Target, N-alpha-acetyltransferase 40 from an unclassified Peniophora: MDIPRTMQGSNASYALQVAKATELTDSDRESIYSLWEANMKDFYMQSTSQPFNPTEKREELFHPDSRFIVYRSGEDLSSTLAAYSMFRFDFEEDELVVYCYELQISKEHQRQGLGRSLMKTLLALKQKWSMKKVMLTVFKANQSAISFYQSIGFTLDLYAGSPDYEDEEDYILMAHEGEELK

Starting minibinder: ERREEREEEARALLEYLRERFAAILREAAREFGYDGDDDSEDFRDRIEQIREQLRQEFLALADILFDELR

Predicted complex (target, then binder):
């Protein structure tokens, strides 16, 4: 599978790192958690379905089943975390899926195509192994994320029992079953 | 070349697992429907044990699936 190992942004070059959770260093884990907290804390604090709990989030992020695709910027010794996706291979509704748990882009590195590139990689894995879909859960309040996922071809996942936008739940499930991003 | 053989084996195992999951779940659902006695907890326990075994077989493949990115 041909996956670009580098990307060029406007003012930075990005290098791809792929790792199982068990292969991450303590420094990797801390930067991954810190980016999640910076982007997501307020959504969790306002959520009725998902309390903000750093201990539980670290257990989820760094579970042995977790797999990471990471973009780093800068020189090797001083490279910084620019973006990542955490996903798992899993079963949902009797189907094999790529379940995207996290897509996190550093605010300093937004608008460089990193989010699209990470999701393209997950879709390529789904296609390579003939899995049903790439799927994810997203807070309804996170309209920026929902708009991004829609723009690349994700839709409401009614087969997984997703709440509708009008239902009481504060989240929806979205999926991409196609061969290519929109 | 050895990578291609591993990939072919992984695809075969994935297809086997998909068929096994679907078949076992359908069979368990039918047995639940037929069994009206107090053994329903035993059937639920067997289904969960089989599901956990299949999950472990799938997790053993996950590293091969992920190695595609390496």
């Amino acid at each position: 599978m041909d996956i670009p190992r580098t990307m060029q942004g406007s003012n930075a070059s990005y290098a791809l790192q792929v790792a199982k959770a068990t292969e991450l260093t303590d420094s990797d884990r801390e930067s991954i958690y810190s980016l999640w907290e910076a982007n997501m804390k307020d959504f969790y604090m306002q959520s009725t379905s998902q309390p903000f709990n750093p201990t539980e989030k670290r257990e989820e992020l760094f579970h042995p089943d977790s797999r990471f695709i990471v973009y780093r910027s800068g020189e090797d010794l001083s490279s910084t975390l620019a973006a990542y996706s955490m996903f798992r291979f899993d079963f949902e509704e009797d189907e094999l899926v790529v379940y995207c748990y996290e897509l996190q882009i550093s605010k300093e590195h937004q608008r460089q195509g990193l989010g699209r590139s990470l999701m393209k990689t997950l879709l390529a894995l789904k296609q390579k192994w003939s899995m049903k879909k790439v799927m994810l859960t997203v807070f309804k309040a996170n309209q920026s994320a929902i708009s991004f996922y829609q723009s690349i071809g994700f839709t409401l996942d009614l087969y997984a029992g997703s709440p509708d936008y009008e239902d009481e739940e504060d989240y929806i499930l979205m999926a991409h079953e196609g061969e290519e991003l929109k | 070349e050895r990578r291609e053989e591993r990939e072919e084996e992984a695809r075969a195992l994935l297809e086997y697992l998909r068929e096994r999951f679907a078949a076992i779940l359908r069979e368990a659902a039918r047995e639940f429907g037929y069994d009206g006695d107090d053994d329903s907890e035993d059937f639920r326990d067997r289904i969960e044990q089989i599901r956990e075994q299949l999950r472990q077989e799938f997790l053993a493949l996950a590293d091969i699936l992920f190695d595609e990115l390496r």

All structures and binding effects described here were predicted by computation, and none was measured.

## Design 1: positions 55 and 58

In our computational screen, p.Arg55Glu with p.Phe58Met in the binder was predicted to leave binding about unchanged. On the binder's second helix, Arg55 had formed a salt bridge with target Asp65, whereas Glu55 found no lasting partner. Met58 kept the phenylalanine's contacts with target Phe89, Asp90 and Leu96 and added Phe91. A flexible hydrophobic chain apparently suited this largely nonpolar patch. The starting design remained the baseline.

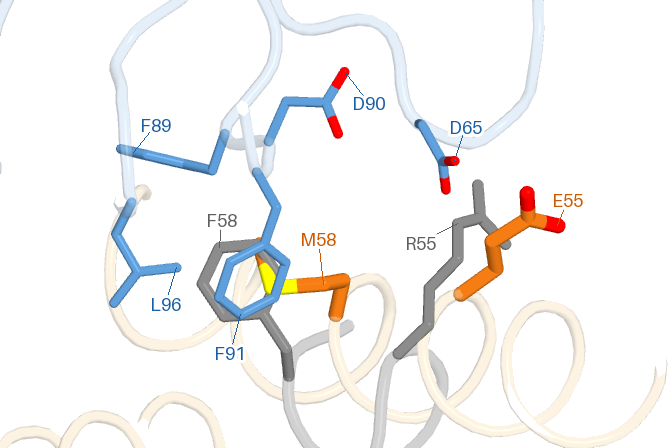
Binder substitutions p.Phe58Met and p.Arg55Glu, with old side chains in gray, new ones in orange, and target Asp65, Phe89, Asp90, Phe91 and Leu96 in blue. Here and below, any dashes link polar atoms that lie close in one sampled model; some don't hold up in repeat predictions, and the text doesn't count them.

## Design 2: positions 7, 18 and 66

The predicted effect of p.Glu7Gln, p.Arg18Val and p.Phe66Trp was weaker binding. In the baseline, binder Glu7 paired with target Lys128, binder Arg18 hydrogen-bonded to the backbone of target Trp129 and Ser130, and binder Phe66 lay against target Val18, Ala19, Lys20, Arg67 and Phe87. The variant could not be placed reliably, so the lost charge, the lost hydrogen-bond donor and the larger ring all remained possible causes.

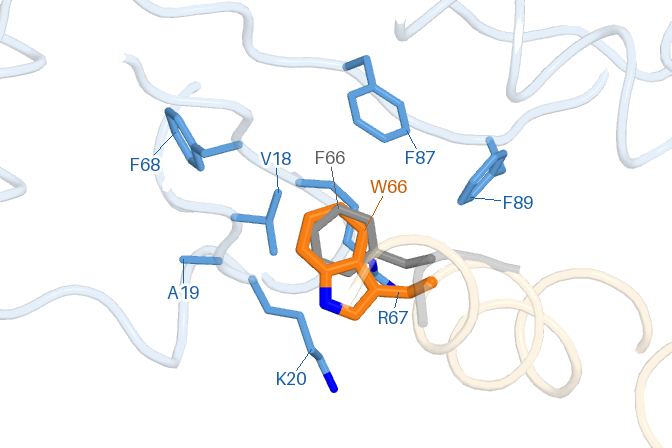
Binder p.Phe66Trp among target Val18, Ala19, Lys20, Arg67 and Phe87.

## Design 3: positions 7, 11 and 68

The binder bearing p.Glu7Asp, p.Arg11Gln and p.Glu68Gln was predicted to perform like the baseline. Asp7 preserved the salt bridge to target Lys128, and Gln11 still hydrogen-bonded to that lysine's backbone without bringing a positive charge near it. Gln68 gave up a salt bridge to the same lysine and a hydrogen bond to the backbone of target Met1. These changes may have been minor or may have cancelled, and none was carried forward.

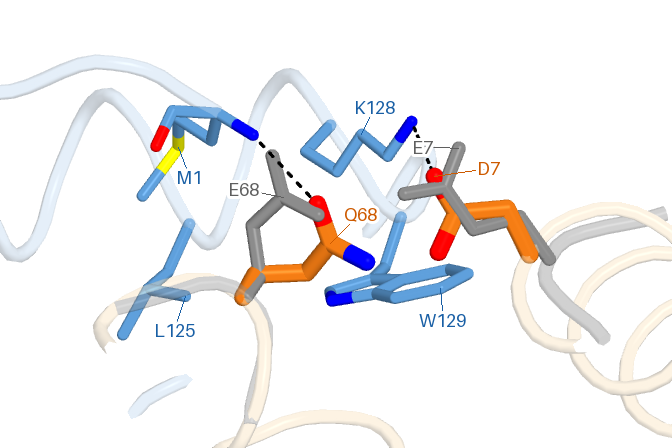
Binder p.Glu68Gln and p.Glu7Asp near target Met1, Leu125, Lys128 and Trp129.

## Design 4: positions 7 and 58

Introduced into this binder, p.Glu7Thr and p.Phe58His were a large predicted setback for binding. No dependable bound structure emerged. Threonine could not replace the charge that paired with target Lys128, and the more polar histidine probably suited target Phe89 and Leu96 less well than phenylalanine had. The baseline stood.

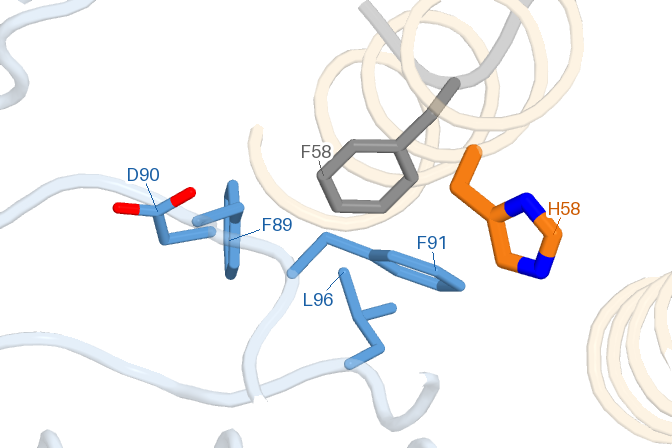
Binder p.Phe58His beside target Phe89, Asp90, Phe91 and Leu96.

## Design 5: positions 21, 25 and 63

For the binder carrying p.Phe21Leu, p.Leu25Val and p.Asp63Gln, the predicted association with the target was disfavored relative to the baseline. Binder Phe21 and Leu25 had touched target Phe91 and Asp94 respectively, while binder Asp63 had formed salt bridges with target Lys20 and Arg67. The new arrangement was uncertain, but smaller side chains may have fallen short of their partners, and neutral glutamine could not form those ion pairs.

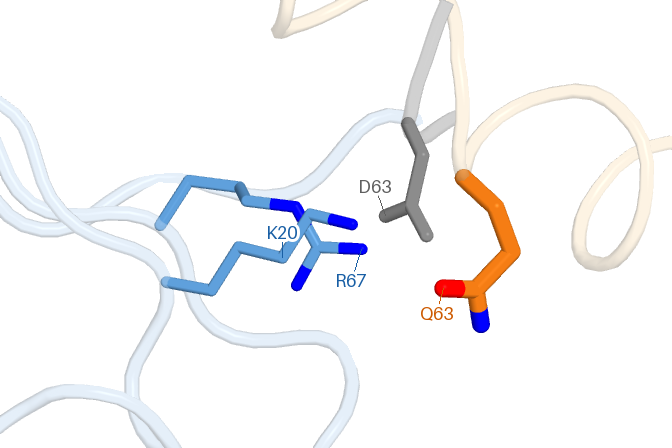
Binder p.Asp63Gln with target Lys20 and Arg67.

## Design 6: positions 7, 55 and 69

In our screen, p.Glu7Leu, p.Arg55Asp and p.Leu69Arg were predicted to weaken binding greatly. Binder Leu69 had occupied a mostly hydrophobic site formed by target Met1, Ile3, Val18, Ile69, Thr121 and Leu125. Placing a charge there was plausibly costly, although the other substitutions also removed the partners of target Lys128 and Asp65. The modelled complex was too uncertain to distinguish these explanations.

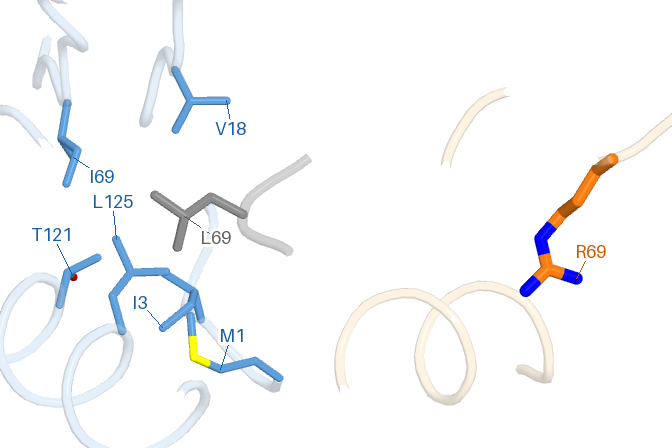
Binder p.Leu69Arg, overlaid on the baseline's pose, with target Met1, Ile3, Val18, Ile69, Thr121 and Leu125.

## Design 7: positions 21 and 66

The predicted effect of p.Phe21Arg with p.Phe66Trp was weaker binding. The first replaced an aromatic neighbor of target Phe91 with a charged chain, and the second enlarged the ring lying against target Val18, Arg67 and Phe87. As in design 2, a binder with Trp66 had no trustworthy placement, which suggested limited room at that site without proving it.

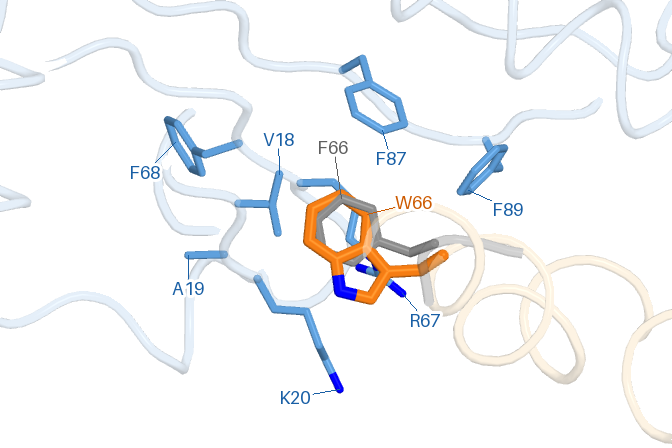
Binder p.Phe66Trp with target Val18, Lys20, Arg67, Phe87 and Phe89.

## Design 8: positions 18, 21, 58 and 70

The binder bearing p.Arg18Tyr, p.Phe21Arg, p.Phe58Asp and p.Arg70Asp was predicted to underperform the baseline by a wide margin. Its contacts could not be assigned. Two phenylalanines facing target Phe89, Phe91 and Leu96 had become charged, and the arginine that bonded to the target backbone at Trp129 and Ser130 was gone. Binder Asp58 and Asp70 may also have been repelled by target Asp90 and Glu23 respectively. The starting design was still the baseline.

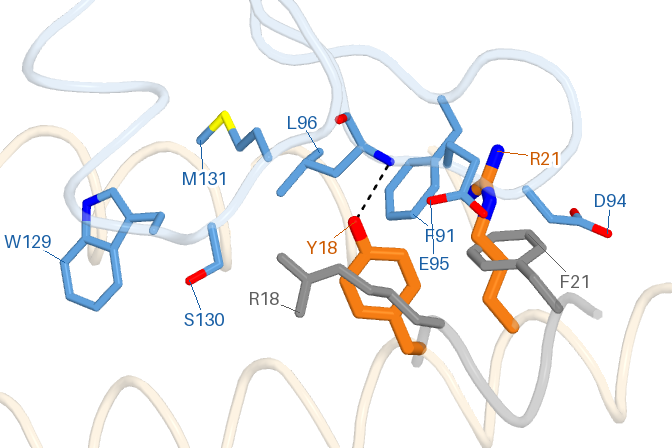
Binder p.Arg18Tyr and p.Phe21Arg near target Phe91, Asp94, Leu96, Trp129 and Ser130.

## Design 9: positions 21 and 69

Introduced together, p.Phe21Trp and p.Leu69Phe were a predicted improvement for binding. Trp21 kept the contact with target Phe91 and reached Leu96 as well. Phe69 stayed against target Met1, Ile3, Thr121 and Leu125, exchanging target Val18, Ile69 and a hydrogen bond to Arg5 for Ala124 and Lys128. The larger aromatic groups may have covered these nonpolar surfaces better, even as binder Glu68 lost its hydrogen bond to target Met1. Both substitutions entered the baseline.

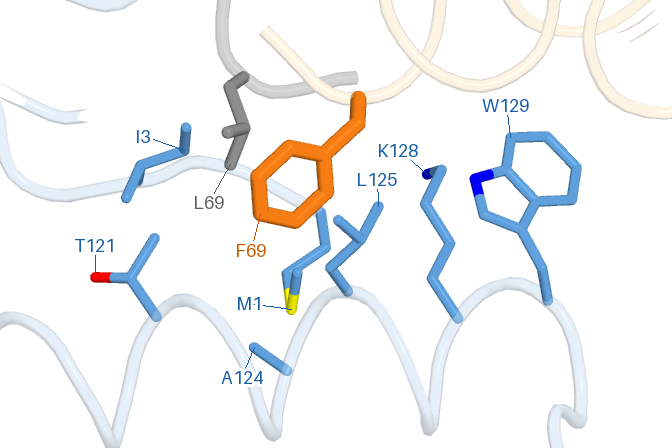
Binder p.Leu69Phe among target Met1, Ile3, Thr121, Ala124, Leu125 and Lys128.

## Design 10: positions 11, 54, 58 and 68

For the binder carrying p.Arg11Leu, p.Leu54Ile, p.Phe58Leu and p.Glu68Gln, the computed association was favored over the baseline. Leu11 still lay against target Trp129. It lost the backbone hydrogen bond to target Lys128 but also removed a positive charge beside that lysine, perhaps a worthwhile trade. Leu58 held target Phe89, Asp90 and Leu96 and swapped Met131 for Phe91. Binder Ile54 and Gln68 retained their contacts with target Phe91 and Trp129 respectively. All four were carried forward, their individual contributions unresolved.

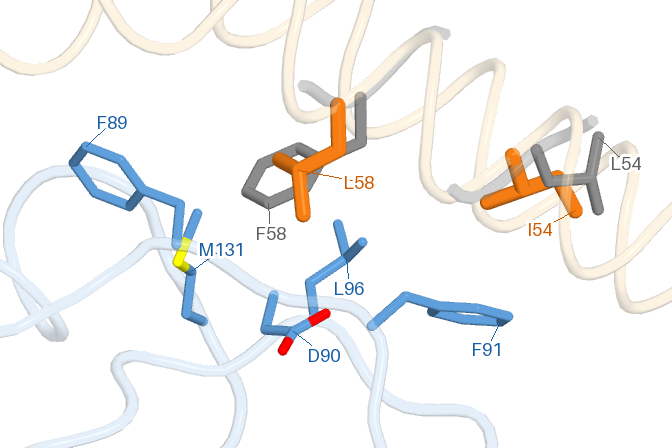
Binder p.Phe58Leu and p.Leu54Ile with target Phe89, Asp90, Phe91, Leu96 and Met131.

## Design 11: positions 21, 51, 58 and 69

In our screen, p.Trp21Arg, p.Arg51His, p.Leu58Trp and p.Phe69Trp were predicted to weaken binding sharply. Arg21 gained a salt bridge to target Asp94, but His51 lost both that pairing and its contact with target Phe91. Trp58 no longer touched target Phe89 or Asp90, and Trp69 lost target Ala124. Binder Leu14 and Arg18 also came away from target Leu96, suggesting that the bulky rings disturbed the fit of neighboring residues. The baseline was kept.

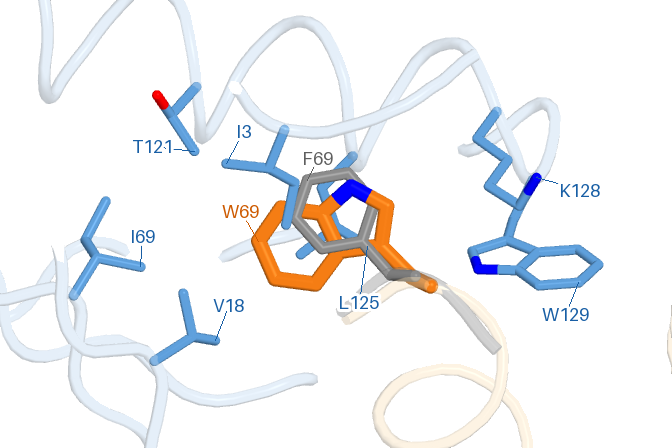
Binder p.Phe69Trp near target Ile3, Thr121, Leu125 and Lys128.

## Design 12: positions 51 and 62

The predicted effect of p.Arg51Phe with p.Ala62Asp was much weaker binding. Binder Arg51 had engaged target Phe91 and Asp94, whereas Phe51 made no persistent contact. Asp62 formed a salt bridge with target Arg67 but abandoned the alanine's contact with target Phe89. The new ion pair apparently did not repay these losses, perhaps because a carboxylate was costly to desolvate so near an aromatic surface.

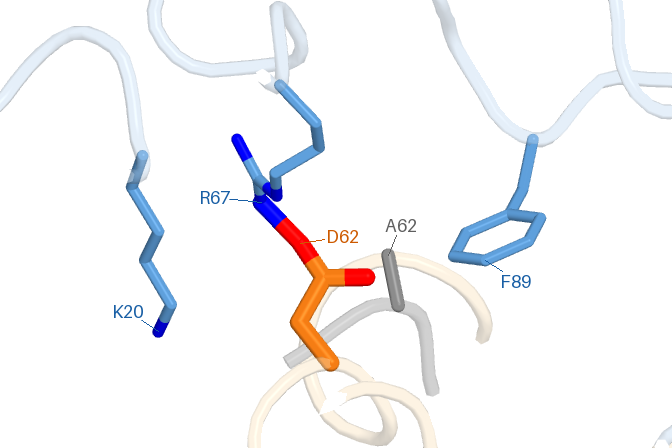
Binder p.Ala62Asp with target Lys20, Arg67 and Phe89.

## Design 13: positions 62 and 70

The binder bearing p.Ala62Leu and p.Arg70Lys underperformed the baseline in the predictions. Leu62 extended beyond target Phe89 to Leu96, Trp129 and Met131. Lys70 kept the salt bridge to target Glu23 and made a backbone hydrogen bond to target Arg5, but lost the one to target Val18. The binder shifted, and its first helix lost contacts with target Trp129 and Leu96. Leucine may have acted as a wedge, gaining contacts at its neighbors' expense. Neither substitution was retained.

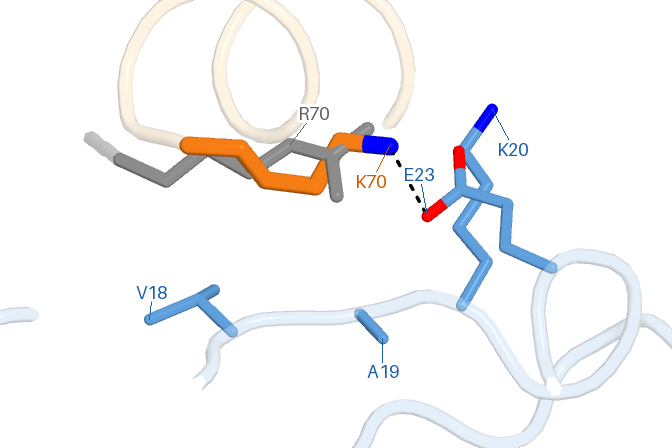
Binder p.Arg70Lys beside target Val18, Ala19, Lys20 and Glu23.

## Design 14: positions 11, 21 and 66

Introduced into the baseline, p.Leu11Trp, p.Trp21His and p.Phe66Trp were a major setback for predicted binding. The variant had no reliable binding geometry. Trp11 added bulk where leucine had met target Trp129, and His21 offered a smaller ring to target Phe91 and Asp94. Crowding by binder Trp66 was again a plausible cause, although that substitution was never tested alone.

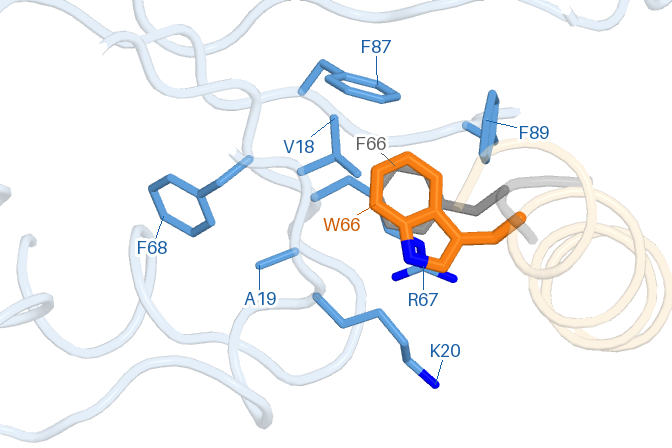
Binder p.Phe66Trp beside target Val18, Ala19, Lys20, Arg67 and Phe87.

## Design 15: positions 7, 14, 69 and 70

For the binder carrying p.Glu7Ile, p.Leu14Tyr, p.Phe69Ile and p.Arg70Met, the modelled association was strongly disfavored relative to the baseline. Its position on the target was unresolved. Ile7 and Met70 lacked the charges that had paired with target Lys128 and Glu23. Tyr14 may have been too large beside target Leu96 and Trp129, and the binder's branched Ile69 may have covered target Ile3, Ala124 and Leu125 less well than a flat ring. Design 10 remained the baseline.

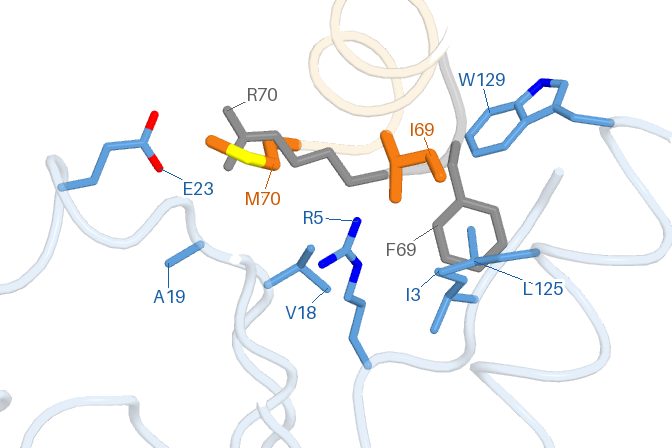
Binder p.Phe69Ile and p.Arg70Met with target Ile3, Arg5, Val18, Glu23 and Leu125.

## Design 16: positions 7, 21 and 62

In our screen, p.Glu7Asp, p.Trp21His and p.Ala62Ser were predicted to strengthen binding. Asp7 kept the salt bridge to target Lys128 while losing contact with Trp129. His21 stayed against target Phe91 and Asp94 and added a hydrogen bond to the latter. Ser62 likewise retained target Phe89 and hydrogen-bonded to target Arg67. Elsewhere, binder Asp67 gained a salt bridge to target Lys20. The benefit plausibly came from adding polar bonds while preserving most of the packing, and all three substitutions were kept.

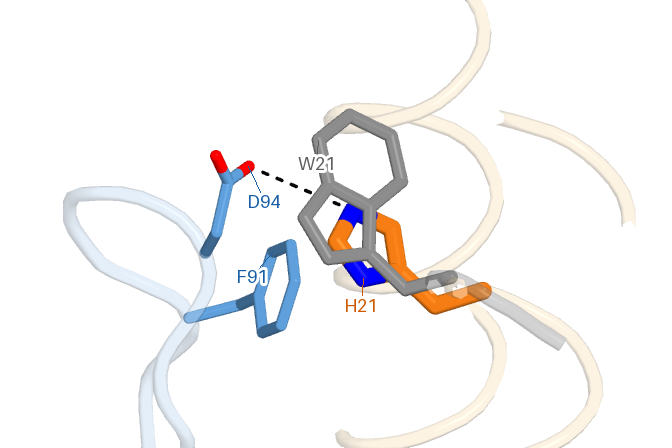
Binder p.Trp21His with target Phe91 and Asp94.

## Final design and target preferences

Design 16 was the best overall, with a confidently modelled interface and far better predicted binding than the start. It differed from the start by p.Glu7Asp, p.Arg11Leu, p.Phe21His, p.Leu54Ile, p.Phe58Leu, p.Ala62Ser, p.Glu68Gln and p.Leu69Phe.

Final sequence: ERREERDEEALALLEYLRERHAAILREAAREFGYDGDDDSEDFRDRIEQIREQIRQELLALSDILFDQFR

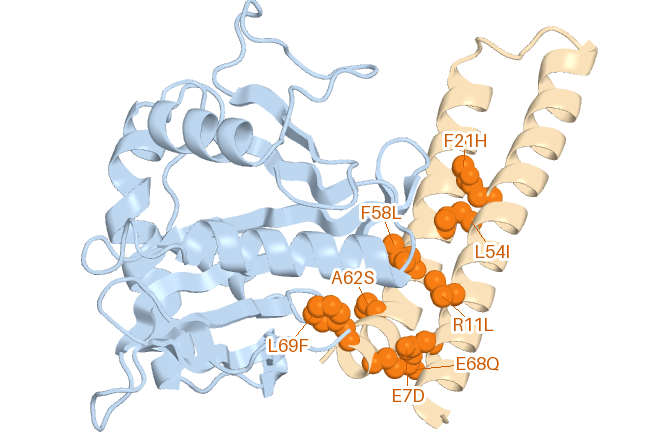
The final complex, with the target in pale blue, the binder in pale orange and the side chains that differ from the start as orange spheres.

Every design combined substitutions, so preferences at single positions were inferences. The predictions favored hydrophobic binder side chains of fitting size: leucines at 11, 14 and 65 around target Trp129, Ile54 and Leu58 on the patch around target Phe91, and phenylalanines at 66 and 69 against target Phe87 and Leu125 respectively. Methionine appeared tolerable at 58. Position 21 suited a ring, with histidine also able to bond to target Asp94, and position 62 suited a small residue such as serine.

Around this core, the predictions favored complementary charges: an acid at binder position 7 for target Lys128, acids at 63 and 67 for target Lys20, and arginines at 51 and 70 for target Asp94 and Glu23. They also favored keeping binder Arg18 bonded to the target backbone. They disfavored designs with tryptophan at 58, 66 or 69, histidine or aspartate at 58, arginine at 21 or 69, leucine or aspartate at 62, or an uncharged residue at 7 or 51.